User: The target is a pentapeptide repeat-containing protein from Nostocaceae.

Target sequence: MLPVDLSGANLSEATLRYADLSGANLSEAILNRTSVSDANLAGANLKGANMINARLERSNLSDAELTGVNLYGAIMADVKLPRAKLSHANLSFARLSRADLSRAIMRQANLTEVDLVDAYLARTDLTGANLSKATLIRAEMSSTNLTGANLREAIMPDGKINY

Starting minibinder: MSKKKLTLVAQAEIPVASYELLKEIFSIEVDGDIVRLYSSDGEELGEDKLEGISDPSDLPPPSKIEAQAIVSKGRKKSDPPPVTVLILKRD

Folding the sequences together gives this model.
């Protein structure tokens, strides 16, 4: 069966809970307020997609291509994003508590005011990312690359504010 | 084939009796507000009502409709495996 191809499609407010979208082409799709909770998006191409206020709780985005995606304000608790490509993504104000971002590539991502409480960021590349005012309480950050990252006013894994 | 602008108009959740039948989905028919799934041999694999429209006349002309089926994996054991069908308007 050929992978789903919905590149550029306007899917605003669609209900895709539990859907198998593995390997799907959703590049440049409009997914504002779309529910993809509990869905399989492993290996999906979401490059440049608009996912403002989308719901992705507990979804699997392992190995997904998310370069330049807009996830502003998205609800993403317990999402799986290991090895996902999130360079230049907008994740500001997203809720990523308990997210698995291990080995994700997030160069120059906007993570301003993101909720990363209890998140897994082991071996994550955050080079040049903006984490100002992020909440990282109890985040796992072993071998995380923070070269050039902005951590001004972030709440660090130990609960202290970084000035 | 994915370069055209597509806009979601309606969708349906169609129960299909088994995982085996999910692999047989070949075509999608839209008949008023009913969506049907067919095998390549013409066997009906399932049907259900469209959501997101109040009147079948609200659908675009058939020449402007594209339908896509997406298999669902997260279901209770007692439920049939639903297929999400997206009814998309073509520019």
């Amino acid at each position: 069966m050929l992978p789903v191809d919905l590149s550029g499609a306007n899917l605003s407010e669609a209900t895709l809970r539990y859907a198998d979208l593995s390997g799907a082409n959703l590049s440049e799709a409009i997914l504002n307020r779309t529910s993809v909770s509990d869905a399989n998006l492993a290996g999906a191409n979401l490059k440049g997609a608009n996912m403002i206020n989308a719901r992705l709780e507990r979804s699997n985005l392992s190995d997904a291509e998310l370069t330049g995606v807009n996830l502003y304000g998205a609800i993403m608790a317990d999402v799986k994003l290991p090895r996902a490509k999130l360079s230049h993504a907008n994740l500001s104000f997203a809720r990523l508590s308990r997210a698995d971002l291990s080995r994700a590539i997030m160069r120059q991502a906007n993570l301003t005011e993101v909720d990363l409480v209890d998140a897994y960021l082991a071996r994550t590349d955050l080079t040049g990312a903006n984490l100002s005012k992020a909440t990282l309480i109890r985040a796992e950050m072993s071998s995380t690359n923070l070269t050039g990252a902005n951590l001004r006013e972030a709440i660090m894994p130990d609960g202290k504010i970084n000035y | 084939m994915s370069k055209k602008k597509l806009t979601l108009v309606a969708q349906a959740e169609i129960p299909v009796a088994s995982y085996e039948l999910l692999k047989e989905i070949f075509s999608i028919e839209v008949d008023g507000d009913i969506v049907r799934l067919y095998s390549s041999d013409g066997e009906e694999l399932g049907e259900d009502k469209l959501e997101g429209i109040s009147d079948p006349s609200d659908l675009p002309p058939p020449s402007k409709i594209e339908a896509q089926a997406i298999v669902s994996k997260g279901r209770k054991k007692s439920d049939p495996p639903p297929v999400t069908v997206l009814i998309l308007k073509r520019d």

Advisor: All structures and binding effects here are predicted from modelled interfaces, not measured.

User: For the first round, rate the binder changes Ser2 to Ala, Glu13 to Asp and Thr84 to Asp: do they help, hurt or make no difference?

Advisor: They are predicted to be neutral, so the starting design remains the incumbent, the best so far. Binder position 2 has no lasting contact either way. Shortening Glu13 loses only a faint touch on target Thr15, and Asp84 grazes target Thr15 and Leu16 as the threonine does.

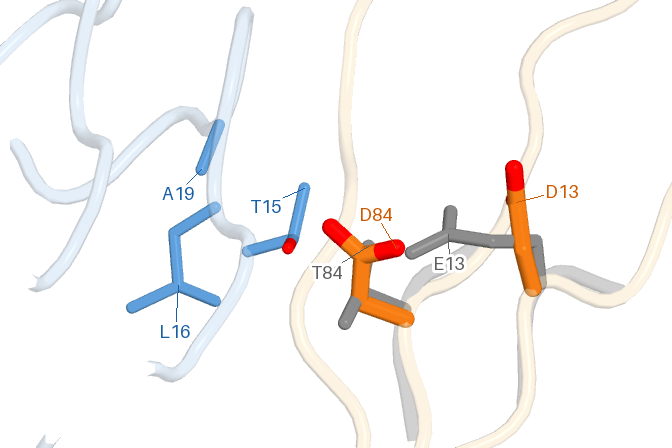
Thr84 to Asp and Glu13 to Asp near target Thr15, Leu16 and Ala19, with old side chains gray, new ones orange and target residues blue. Throughout, dashed lines are the polar contacts of just the one model drawn; the text goes by what most predictions agree on, which may be fewer bonds.

User: Does a variant with Leu8 to Ala, Lys73 to Leu and Leu86 to Val show enhanced affinity over the incumbent?

Advisor: No, predicted affinity is greatly diminished, with no reliable bound structure. In the incumbent, Leu8 rests against target Leu11 and Ala14, and Leu86 against target Leu16, while Lys73 has no stable contact. Shrinking both leucines may strip away hydrophobic packing, but no single change can be blamed.

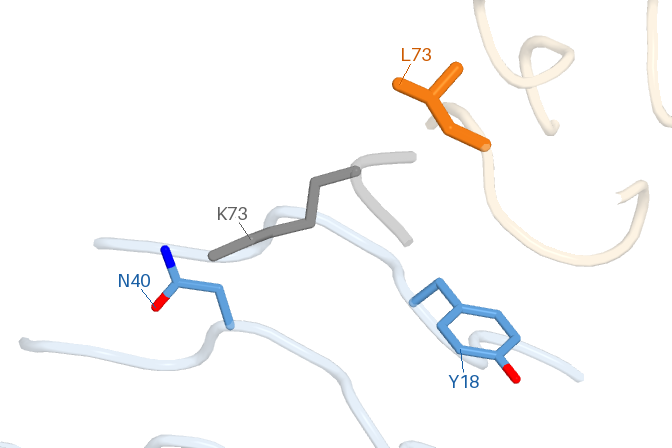
Lys73 to Leu, overlaid on the earlier pose near target Tyr18 and Asn40.

User: Estimate whether Gly74 to Lys improves, impairs or maintains binding.

Advisor: It likely maintains predicted binding, and the incumbent stays. Neither residue engages the target from this binder loop, so the added charge has no evident partner.

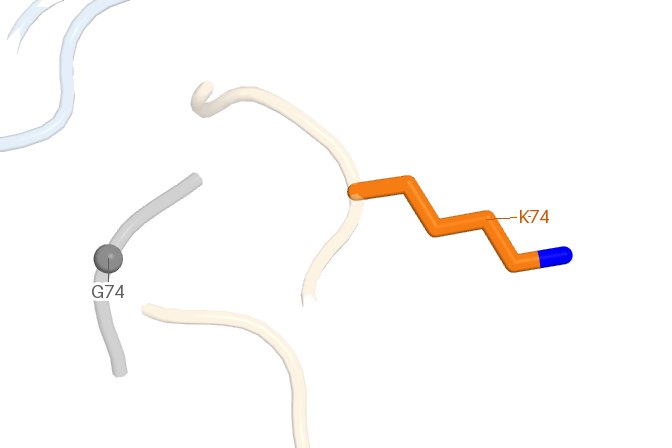
Gly74 to Lys, with the old binder overlaid on the new pose and no target residue close enough to draw.

User: Would Leu88 to Ile tighten or loosen the grip on the target?

Advisor: It is predicted to loosen it drastically, leaving no convincing complex. Binder Leu88, on strand 6, only brushes target Leu6 and Leu11, too little to explain the loss. Isoleucine branches closer to the backbone and might disturb the binder's own packing.

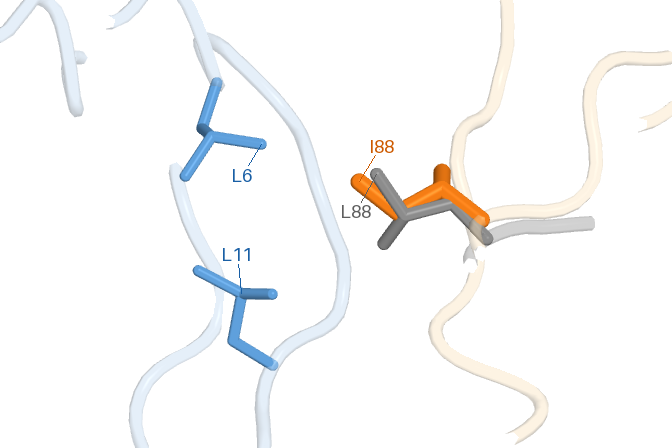
Leu88 to Ile beside target Leu6 and Leu11.

User: What's the verdict on Glu13 to Asp with Val71 to Ala?

Advisor: Neutral: predicted binding is about the same, so neither is kept. Binder Asp13 again loses the light touch on target Thr15. Ala71 keeps the hydrogen bond to target Asp20, which joins the backbones and needs no valine side chain. Binder Ser72 also settles against target Tyr18.

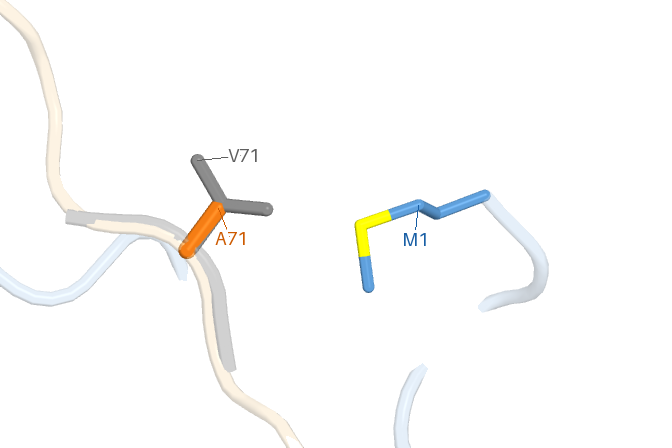
Val71 to Ala, shown with target Met1.

User: How do you rate Leu8 to Tyr?

Advisor: It helps in the predictions and becomes the incumbent. On binder strand 1, Tyr8 keeps the backbone hydrogen bond to target Asn10 and the packing against Leu11 and Ala14, and also reaches target Glu13. Binder Gln68 gains contact with target Val4. A broad ring with a polar tip plausibly suits this partly hydrophobic, partly charged patch.

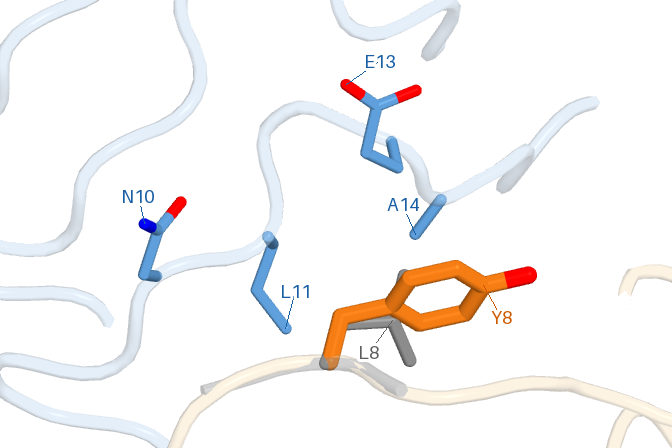
Leu8 to Tyr among target Asn10, Leu11, Glu13 and Ala14.

User: Is affinity enhanced by Ile25 to Pro together with Gly74 to Lys?

Advisor: Yes, predicted affinity is enhanced, and both changes enter the incumbent. Neither new residue holds the target. Binder Glu24 takes over from Ile25 against target Met1, and binder Lys73 now lies against target Tyr18 and hydrogen bonds to the backbone of Asp38. Binder Gln68 lets go of target Val4.

The benefit may come from reshaped loops. Lys74 alone was neutral on the starting design, which hints at the proline, but Pro25 is never tested alone.

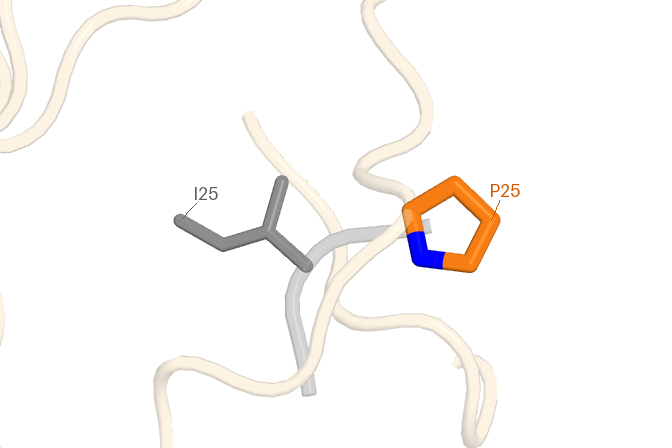
Ile25 to Pro, with the old binder overlaid on the new pose and no target residue within drawing range.

User: What is your estimate for Leu6 to Lys?

Advisor: It likely impairs binding, going by the model, and is dropped. Binder Lys6 keeps the backbone bond to target Asn10 and adds a hydrogen bond to the backbone of target Asp5, while binder Gln68 regains target Val4. These gains don't explain the decline. Perhaps leucine supports the binder's strand better.

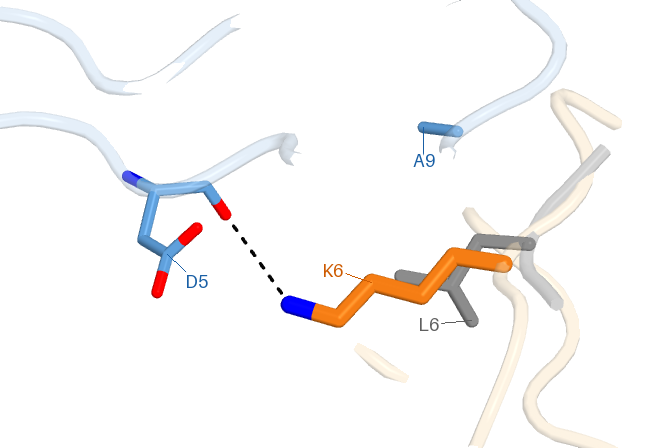
Leu6 to Lys near target Asp5 and Ala9.

User: Would Asp41 to Lys with Ala69 to Pro tighten or loosen the grip?

Advisor: The pair is expected to loosen it, so the incumbent stands. Binder position 41 stays clear of the target. Pro69 skims target Met1 and Val4, which the alanine does not, and binder Phe26 replaces Glu24 against Met1. Proline lacks a backbone hydrogen donor and could distort strand 5, though the charge reversal at 41 may also matter.

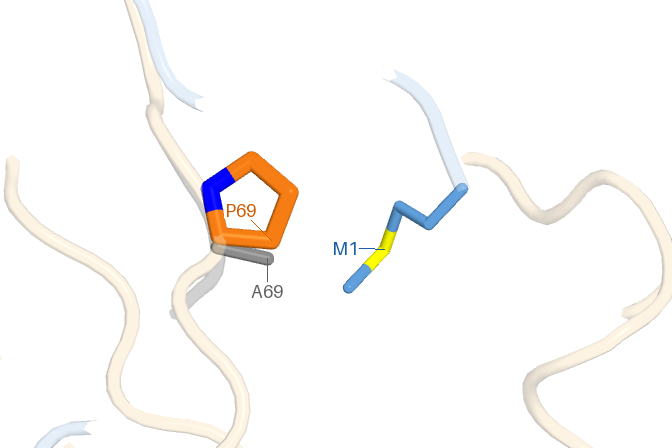
Ala69 to Pro beside target Met1.

User: What's the verdict on Lys3 to Ser, Ile70 to Asn and Arg75 to Trp?

Advisor: Strongly unfavourable, with much weaker predicted binding and no dependable docked arrangement. In the incumbent, Lys3 hydrogen bonds to target Ser7, Ile70 nestles against target Ala19 and Leu21, and Arg75 leans on target Tyr18. Polar asparagine on that hydrophobic patch is a reasonable suspect, but all three changes disturb contacting residues.

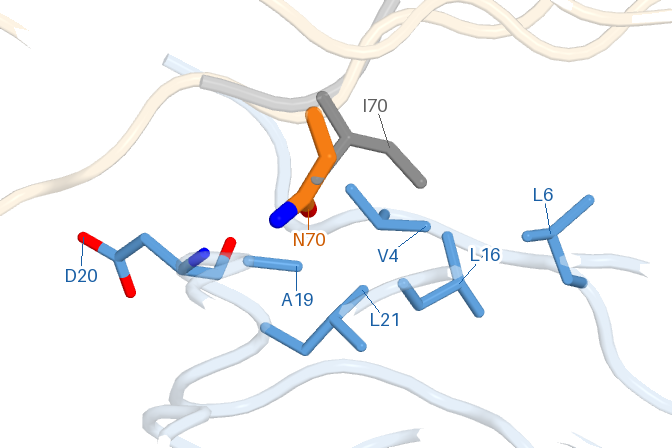
Ile70 to Asn, overlaid on the earlier pose among target Val4, Leu6, Leu16, Ala19, Asp20 and Leu21.

User: Rate Gln11 to Glu, Lys73 to Ser and Arg75 to Ser.

Advisor: Together they hurt predicted binding and are set aside. Binder Gln11 packs against target Thr15 and hydrogen bonds to its backbone, whereas glutamate, lacking the amide donor, hardly reaches it. Binder Ser73 still bonds to the backbone of target Tyr18 and touches Asp20, but loses lysine's packing on Tyr18 and Asn40 and its bond to Asp38. Binder Ser75 loses Tyr18 altogether. Long side chains seem useful in this loop, though the three effects cannot be separated.

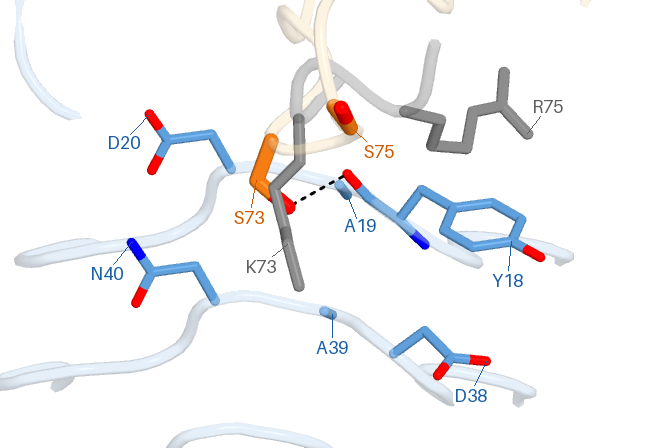
Lys73 to Ser and Arg75 to Ser near target Tyr18, Ala19, Asp20, Asp38, Ala39 and Asn40.

User: Does Lys3 to Phe with Thr7 to Ile give enhanced affinity over the incumbent?

Advisor: No, computed affinity falls steeply, and the binder finds no trustworthy placement. Phenylalanine cannot make binder Lys3's side-chain hydrogen bond to target Ser7, and isoleucine replaces the threonine resting on target Asn10. Both put hydrophobic groups beside polar target residues, a possible mismatch.

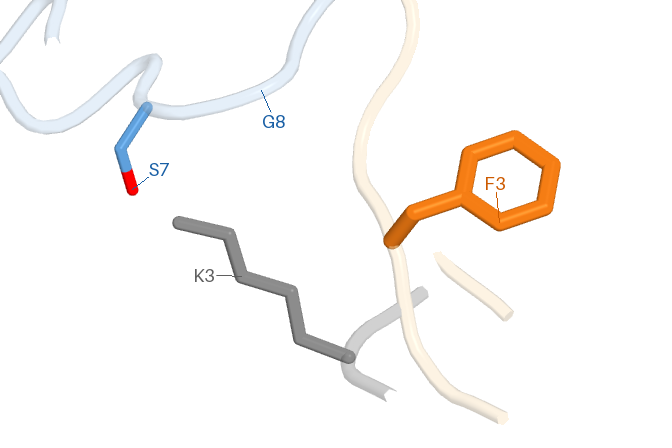
Lys3 to Phe, overlaid on the earlier pose near target Ser7 and Gly8.

User: Estimate the effect of Ser63 to Glu, Ser72 to Met and Pro82 to Ser.

Advisor: They likely improve binding, according to the prediction, and all three join the incumbent. Binder positions 63 and 82 make no persistent contact before or after. Ser72 touches target Tyr18, while the longer, nonpolar Met72 also covers Ala19. Elsewhere, binder Lys3 forms a salt bridge with target Asp5, and binder Gln68 returns to target Val4. Methionine offers the most direct explanation, but its share is not isolated.

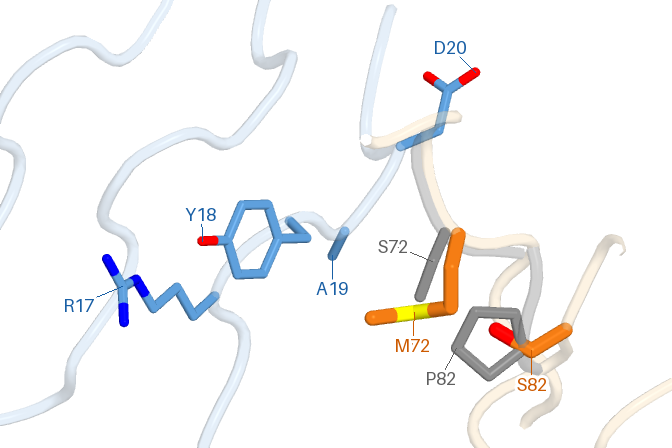
Ser72 to Met and Pro82 to Ser, shown with target Arg17, Tyr18, Ala19 and Asp20.

User: Would Leu6 to Met, Tyr8 to Trp and Leu86 to Met make the grip tighter or looser?

Advisor: Looser, in the model, so none is kept. Binder Met6 retains the backbone bond to target Asn10 and adds contact with Ala9, and Trp8 meets the same target residues as tyrosine. Binder Met86 leaves target Leu16 for Leu6 and Leu11. The binder also loses Lys3's salt bridge and Gln11's packing on target Thr15, suggesting that the new side chains shift how it sits.

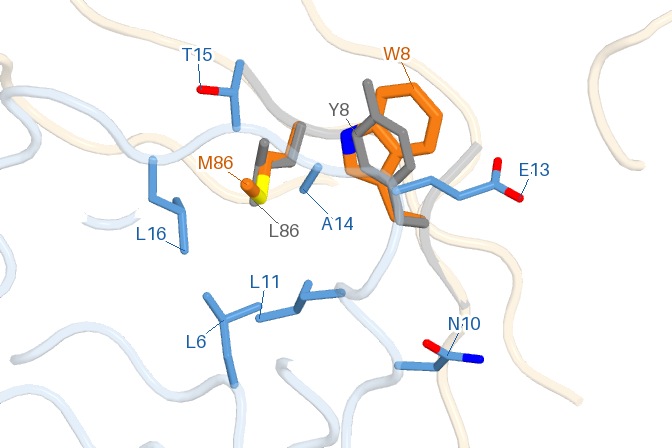
Tyr8 to Trp and Leu86 to Met, shown with target Leu6, Asn10, Leu11, Glu13, Ala14, Thr15 and Leu16.

User: And the verdict on Gln11 to Arg?

Advisor: Unfavourable, with weaker predicted binding, so glutamine stays. Binder Arg11 still hydrogen bonds to the backbone of target Thr15 but no longer packs against it, and binder Tyr8 loses target Glu13. Glutamine seems to offer both a donor and the right length, while arginine and glutamate each supply only one.

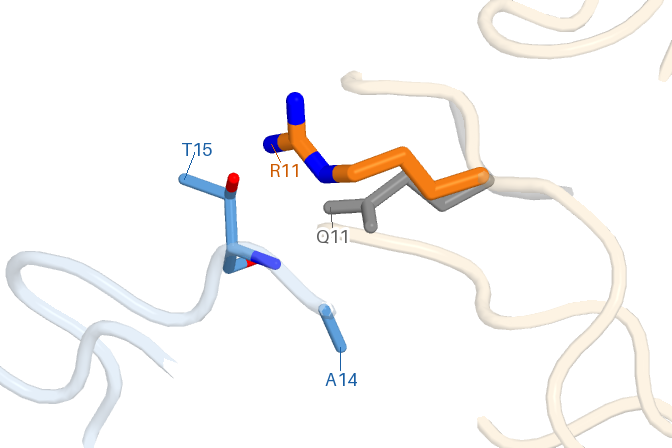
Gln11 to Arg beside target Ala14 and Thr15.

User: Rate Thr7 to Ile with Met72 to Ile.

Advisor: They hurt predicted binding, and the incumbent holds. Binder Ile7 only grazes target Asn10, where threonine packs. Ile72 still contacts target Tyr18 and Ala19, but binder Lys73 loses its packing on Tyr18 and its bond to target Asp38, even as binder Lys74 moves onto Tyr18. Binder Lys3's salt bridge also goes. Either change could be responsible. Since Ile7 still permits a complex here, Phe3 may account for round 12's larger loss.

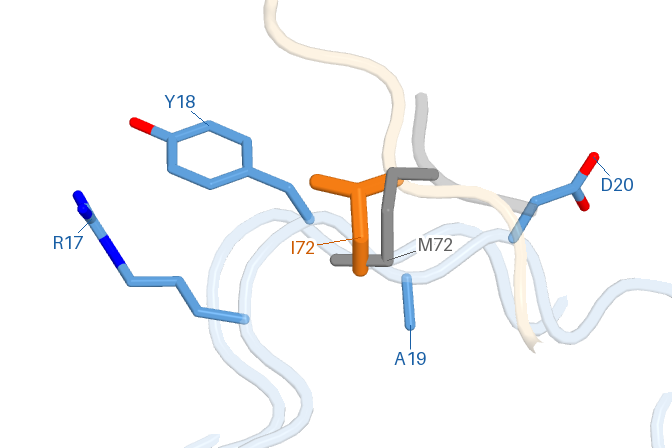
Met72 to Ile near target Arg17, Tyr18, Ala19 and Asp20.

User: Which design is best overall, and what does this target want from a binder?

Advisor: The best is the round 13 design, carrying Tyr8, Pro25, Glu63, Met72, Lys74 and Ser82. Its modelled interface is confident, and it is predicted to bind far better than the start.

Final sequence: MSKKKLTYVAQAEIPVASYELLKEPFSIEVDGDIVRLYSSDGEELGEDKLEGISDPSDLPPPEKIEAQAIVMKKRKKSDPPSVTVLILKRD

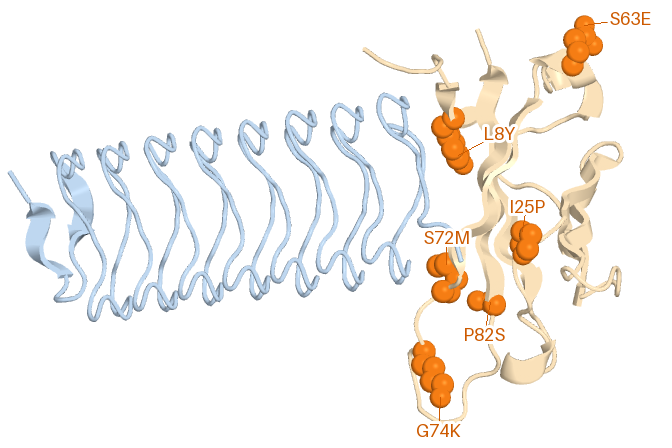
The whole final complex, with the target pale blue, the binder pale orange and side chains that differ from the start as orange spheres.

The predictions favor a binder anchored to the target's loops through backbone hydrogen bonds: binder positions 6 and 8 to target Asn10, 71 to Asp20, and 73 to Tyr18. Tyrosine at binder position 8, spanning target Leu11, Glu13 and Ala14, is the only improvement traced to a single change.

They also favor hydrophobic side chains at binder Ile70 for target Ala19 and Leu21, Leu86 for Leu16, and Met72 for Tyr18 and Ala19. Long side chains at binder Lys73 and Arg75 suit target Tyr18. At the polar spots, binder Lys3 suits target Asp5, Thr7 suits Asn10, and Gln11 suits Thr15. Much of this rests on combined changes.

The clearest things to avoid in the binder are lysine at 6, arginine at 11 and isoleucine at 88, each predicted to weaken binding on its own. With less certainty, the predictions also disfavor proline at 69, a polar residue at 70, hydrophobic residues at 3 and 7, and shorter side chains at 8, 73, 75 and 86.